Side-chain requirements of a minibinder for a histidine methyltransferase

A site built from strands and helices poses a double chemical problem: a binder must satisfy exposed backbone groups while fitting the nonpolar side chains around them. Here that site belonged to L-histidine N(alpha)-methyltransferase from Gammaproteobacteria. All structures and binding outcomes described below were computed, not measured.

Target sequence: MGNFSPDEADTFLRGLHSLLPSGSGMLIGVDLIKDEAILNAAYNDAAGVTAAFNLNLLERMRHEFDGDLDPATFSHYAFYNDAHSRIEMHLVSDINQDIRVAGEVFHFEQGETLHTENSYKYSVEGFQTLAAGAGFESRALWTDPDRLFSIHYLQRTG

Starting binder: MSPELSAAQIRAELARALGVDRPRRVPRSELRELLADPPILGVLPSGTSPDAVELFLDALAQIADEEDTEPFEIDDDDDDDVVLVALRRRR

Co-folded model of the target and the binder:
Amino acid sequence: MGNFSPDEADTFLRGLHSLLPSGSGMLIGVDLIKDEAILNAAYNDAAGVTAAFNLNLLERMRHEFDGDLDPATFSHYAFYNDAHSRIEMHLVSDINQDIRVAGEVFHFEQGETLHTENSYKYSVEGFQTLAAGAGFESRALWTDPDRLFSIHYLQRTG
Amino acid sequence: MSPELSAAQIRAELARALGVDRPRRVPRSELRELLADPPILGVLPSGTSPDAVELFLDALAQIADEEDTEPFEIDDDDDDDVVLVALRRRR
Repeated sequence: MGNFSPDEADTFLRGLHSLLPSGSGMLIGVDLIKDEAILNAAYNDAAGVTAAFNLNLLERMRHEFDGDLDPATFSHYAFYNDAHSRIEMHLVSDINQDIRVAGEVFHFEQGETLHTENSYKYSVEGFQTLAAGAGFESRALWTDPDRLFSIHYLQRTG
Repeated sequence: MSPELSAAQIRAELARALGVDRPRRVPRSELRELLADPPILGVLPSGTSPDAVELFLDALAQIADEEDTEPFEIDDDDDDDVVLVALRRRR
């Protein structure tokens, strides 16, 4: 559920509720709130895999959306936003520049960011409450040994 | 590996975990008719981490074996936001 905000997750679950018959089971995984250092290390890995994934957005803009930009002038930056319980991924402009994407021009000051992605984190209880509000009761739960992730077996009631 | 998997990567992992080349795909509109009582729907949003996908697939495979089910992917040709898999109990 990380790519959905809590409001989007509620809307998604309510949509499934209206589609599924009563008594239906649902299996769904969430990424749990965990130590900020663990989260920051995962999204800023030493091999640079996450940075390459994030920077690839600029290559796609250049090739797929007729972009006039130089990806080498941006840097990957990811951090945990505690206020929103989410990892944020950003591309930081290393220079003052204009870029052109899909016929529009965007100005960046040095150090200004493009917010590219969010990954929302949940507590187990927080997600169970959200799901219950959409009509899904928790029936079973699995976690990894370090409690970094949870898999919920939910049942549509009503 | 990225800490987040795309829908396409999740579908590849799903096929491997369920022991099929590719689960049969059906339209979302057929979901209610497909599911046995009680039906089970697996939900894997794009952007789910590889470790969470692995944990999910372990749980899904256990349920699929215990309930003697057949898997179906729910077809939504333009939807890269979530992977849906239905487990239908064999009769």

In the starting model, binder strand 2 paired with target G25 and L27, while binder helix 3 lay across target L27, W142, F149 and I151. Each round mutated the working design, the best binder so far, and was judged against it.

In round 1, E4→Q left predicted binding about the same. This loop residue still rested against target Y43, but lost both its hydrogen bond to that tyrosine and a like-charge encounter with target E117. The effects may have cancelled, and the mutation was not kept.

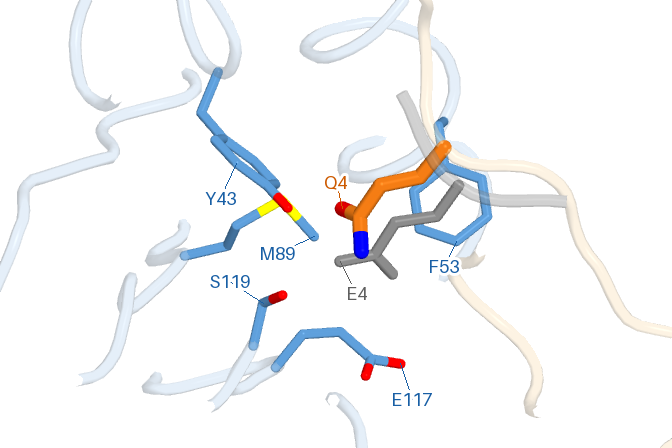
E4→Q near target Y43 and E117, with the old side chain gray, the new one orange and target residues blue. The close-ups each come from a single predicted structure, whose polar contacts are dashed; the text counts only contacts that most of the models share.

In round 2, L41→Q weakened predicted binding and was discarded. The strand 2 backbone still paired with target G25 and L27, but packing against target L16 and L20 disappeared and the binder shifted. A polar amide was probably a poor partner for these leucines.

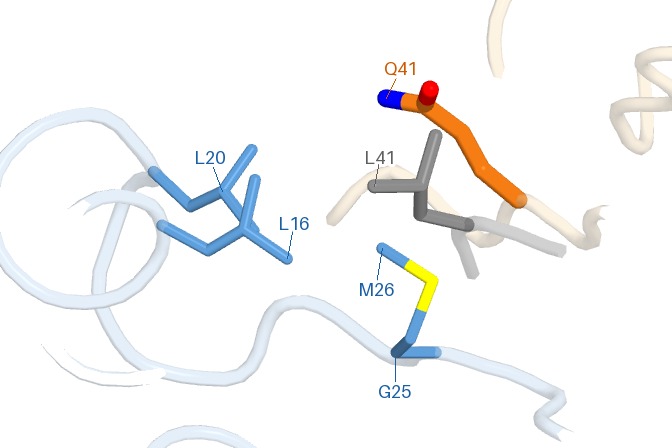
L41→Q beside target L16, L20, G25 and M26.

Round 3 tested S49→G, which made little difference to predicted binding and was dropped. The loop serine had touched target F149, whereas glycine made no consistent contact, suggesting that this interaction was dispensable.

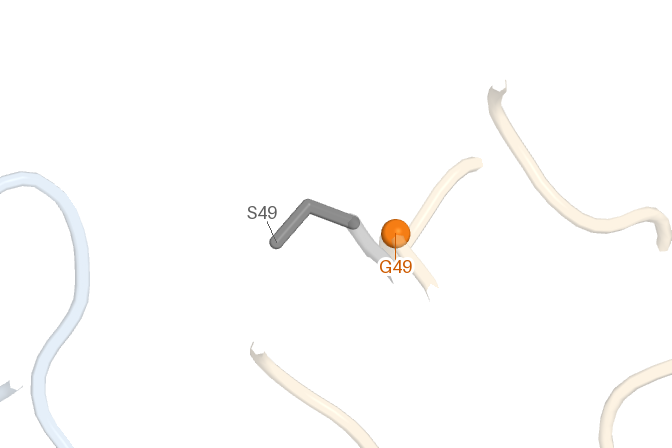
S49→G, with the old binder superimposed on the new pose.

With L35→E + V43→L in round 4, predicted binding held level, and neither mutation was retained. On strand 2, leucine preserved valine's contacts with target F12, M26 and I28, as might be expected of another aliphatic residue. On helix 2, glutamate lay against target P21, whereas leucine had only grazed target L20.

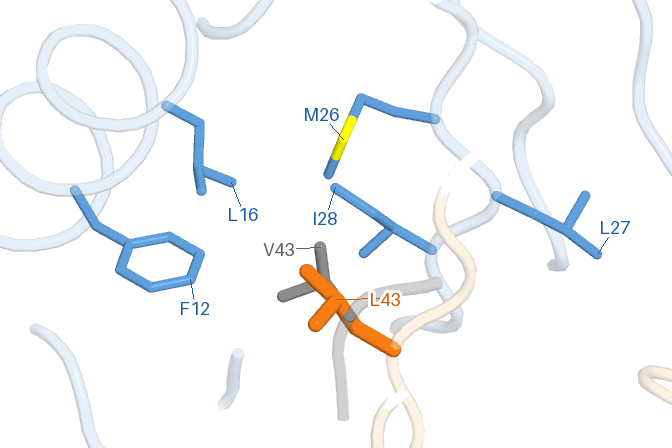
V43→L among target F12, M26 and I28.

Round 5 combined E4→L + S46→Q, with no appreciable change in predicted binding. In these binder loops, L4 kept the packing on target Y43 without the hydrogen bond, and Q46 lost serine's hydrogen bonds to target N3. Those bonds appeared nonessential here, and the working design stayed as it was.

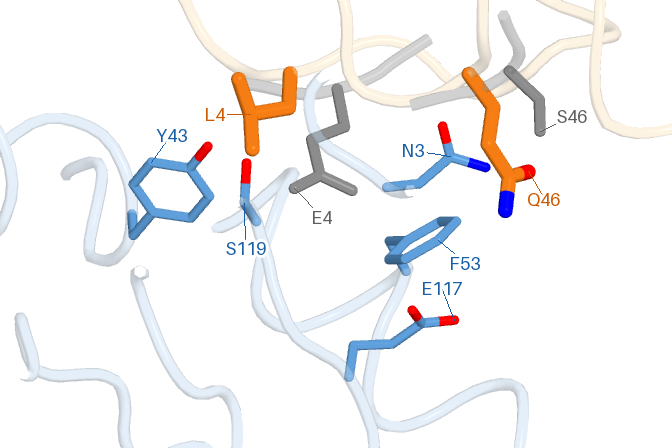
E4→L + S46→Q with target N3, Y43, F53 and E117.

In round 6, E4→D + R32→V gave similar predicted binding and was set aside. The shorter aspartate lost contact with target Y43 but left a negative charge near target E117. On helix 2, arginine's hydrogen bonds to the backbone of target S18 and L19 gave way to valine packing against target L19 and L20, possibly an even exchange.

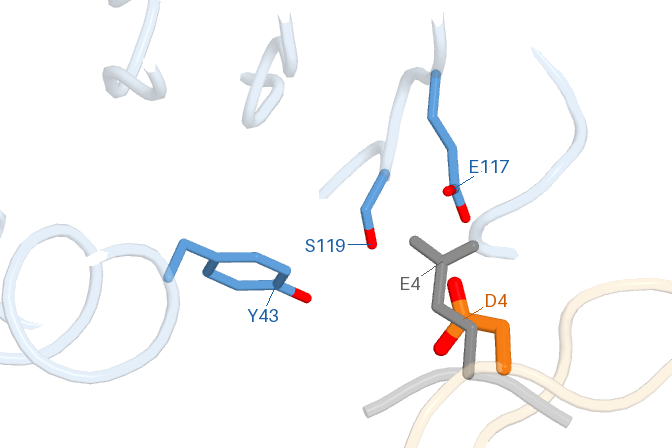
E4→D near target Y43, E117 and S119.

In round 7, P39→V strengthened predicted binding and entered the working design. In the loop preceding strand 2, proline had rested on target P21 and S24. Valine kept the pairing with target G25 and added a backbone hydrogen bond to target S24. Unlike proline, valine has a backbone NH to donate, which may explain the gain. Contacts also moved elsewhere: binder L35, L55 and A59 met target L19, W142 and L27, respectively, while binder E4 left target Y43.

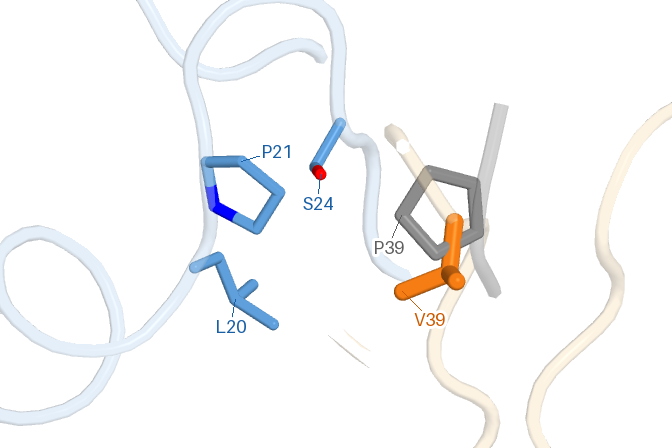
P39→V beside target L20, P21 and S24.

Round 8 introduced E4→R + A59→R, and predicted binding was stronger, so both were carried forward. Binder position 4, by then without a stable contact, formed a salt bridge with target E117. On helix 3, R59 touched target W142, where alanine had touched both W142 and L27. Charge pairing was a plausible cause, since merely removing the negative charge had brought no gain earlier. However, arginine can also lie favorably against an aromatic ring, and neither mutation was tested alone.

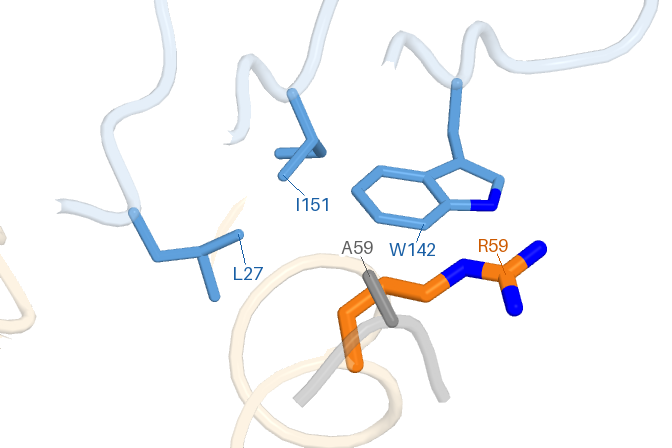
A59→R with target L27, W142 and I151.

I40→T, in round 9, left predicted binding essentially unchanged and was not adopted. The smaller, more polar strand 2 residue gave up most of isoleucine's contact with target Y153. A new backbone hydrogen bond between binder V43 and target G29 may have compensated.

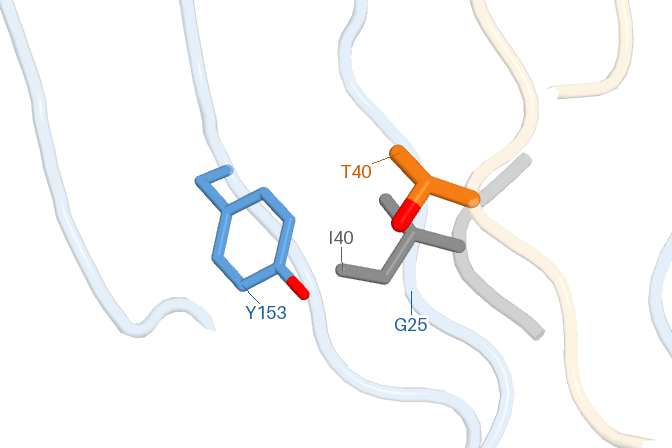
I40→T beside target G25 and Y153.

In round 10, L31→F + P45→Y produced comparable predicted binding. On helix 2, phenylalanine turned a glancing contact with target L19 into packing on L19 and L20. On strand 2, tyrosine reached beyond target M1 to F4, F12 and I28. Binder L35 and I40 lost contacts, however, perhaps offsetting the added aromatic surface, and the pair was not kept.

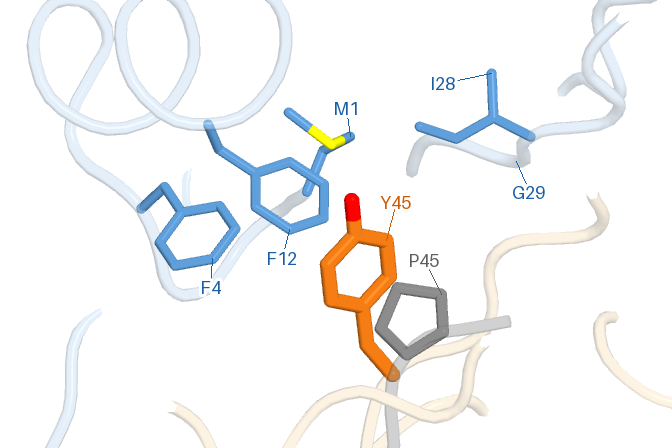
P45→Y among target M1, F4, F12 and I28.

Round 11 tried A52→S, and predicted binding scarcely moved. Both residues lay against target F149 from helix 3, so this position seemed to accommodate a small polar group. Alanine was retained.

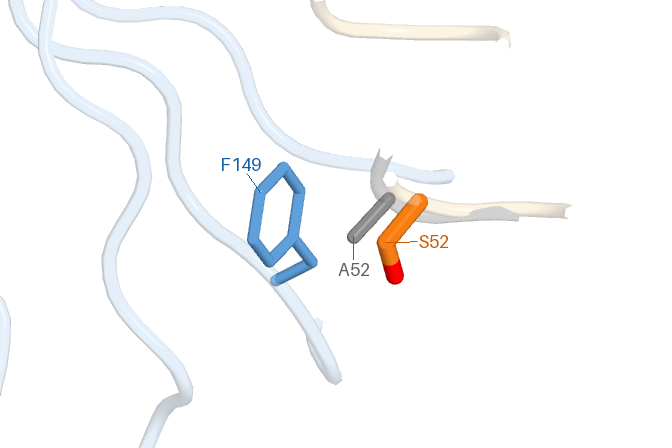
A52→S beside target F149.

In round 12, I40→T + S46→A made predicted binding far weaker, and the pair was rejected. Beforehand, binder I40 had packed against target Y153 and binder S46 had only brushed target N3; afterwards, the binder could not be placed reliably. Because I40→T alone had been tolerated, the loss pointed to S46→A or to the combination, although the contacts did not explain its size.

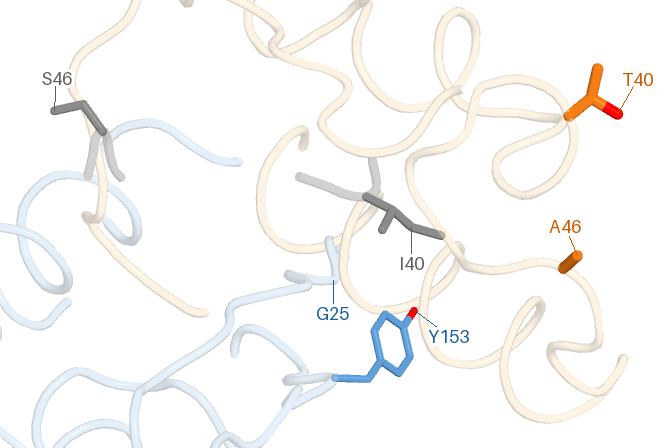
I40→T + S46→A superimposed on the earlier design's pose, with target G25 and Y153.

Round 13 paired L55→M + E67→Q on helix 3, leaving predicted binding much as before. Methionine kept leucine's contact with target I151 and extended to W142, T143 and D144, while binder position 67 had no lasting contact in either form. Neither mutation was carried forward.

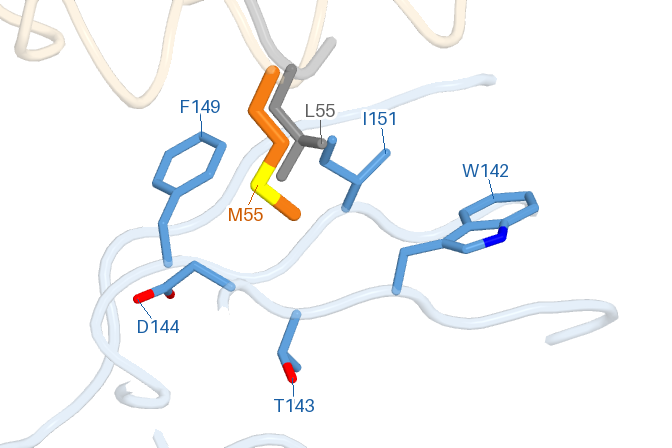
L55→M with target W142, T143, D144 and I151.

In round 14, I40→T + L55→M roughly matched the working design in predicted binding and did not replace it. Threonine again loosened the contact with target Y153 as binder V43 paired with target G29. Methionine spread from target I151 onto T143, D144 and F149, with no evident net benefit.

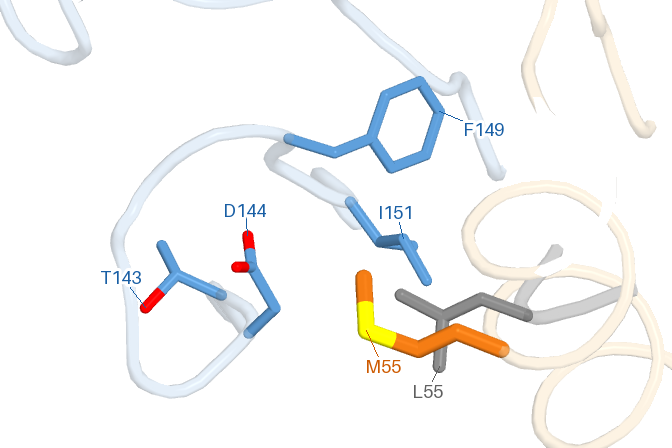
L55→M beside target T143, D144, F149 and I151.

After A52→G + L55→F in round 15, predicted binding was about the same, and both helix 3 mutations were dropped. Glycine nearly lost alanine's contact with target F149, while phenylalanine covered target W142, T143 and D144 as well as I151. The larger ring may have balanced the lost packing and glycine's low helix propensity.

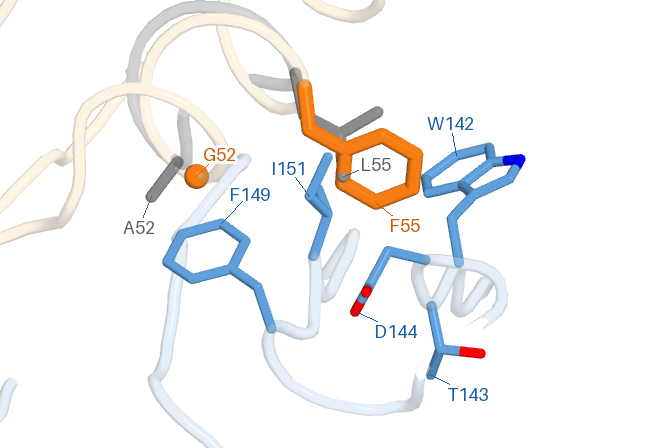
A52→G + L55→F near target W142, F149 and I151.

Round 16 examined L55→M alone, which had no clear effect on predicted binding. The flexible side chain again added target W142, T143 and D144 to the contact with I151. Wider coverage of this patch apparently offered little, and leucine stayed.

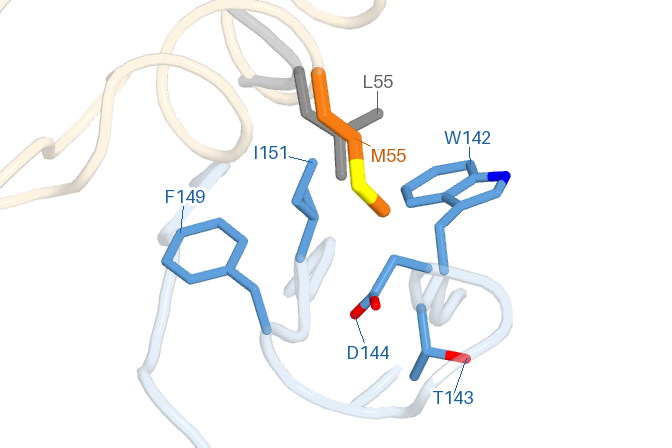
L55→M against target W142, T143, D144 and I151.

In round 17, P38→V left predicted binding level and was not retained. This loop position moved from target G23 to target L20, and binder R32 regained contacts with target S18 and L19. Binder V39 lost its hydrogen bond to target S24, which may have offset those additions.

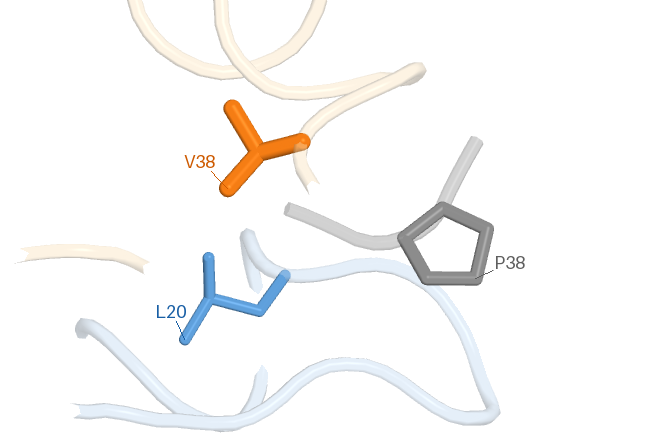
P38→V near target L20, with the old binder superimposed on the new pose.

The best design overall carried E4→R + P39→V + A59→R and had stronger predicted binding than the start.

Final binder: MSPRLSAAQIRAELARALGVDRPRRVPRSELRELLADPVILGVLPSGTSPDAVELFLDRLAQIADEEDTEPFEIDDDDDDDVVLVALRRRR

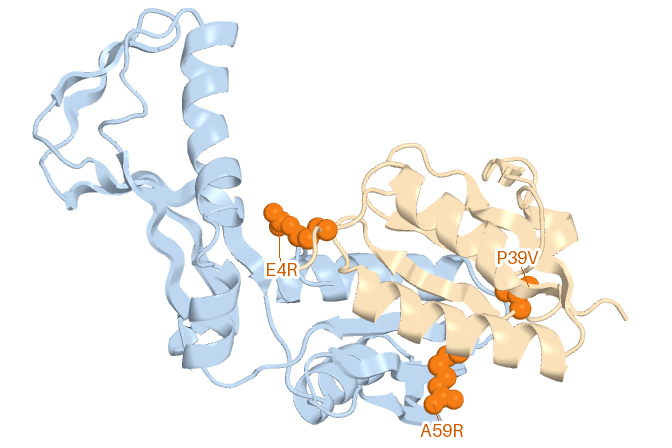
The final complex, with the target pale blue, the binder pale orange and the side chains from E4→R + P39→V + A59→R as orange spheres.

Taken together, the predictions favored a binder strand paired with target G25 and L27, with aliphatic side chains at binder position 41, facing target L16 and L20, and position 43, facing target F12, M26 and I28. Nonpolar binder residues L55, F56, L60 and I63 covered the patch around target L27 and I151, although only L55 was varied. The predictions also favored valine over proline at binder position 39, probably for its free backbone NH, and arginines at 4 and 59, tested only together, facing target E117 and W142. They argued against polar glutamine at binder position 41 and against combining T40 with A46, and showed no advantage for the variants with larger side chains at 31, 45 or 55, despite their broader contacts.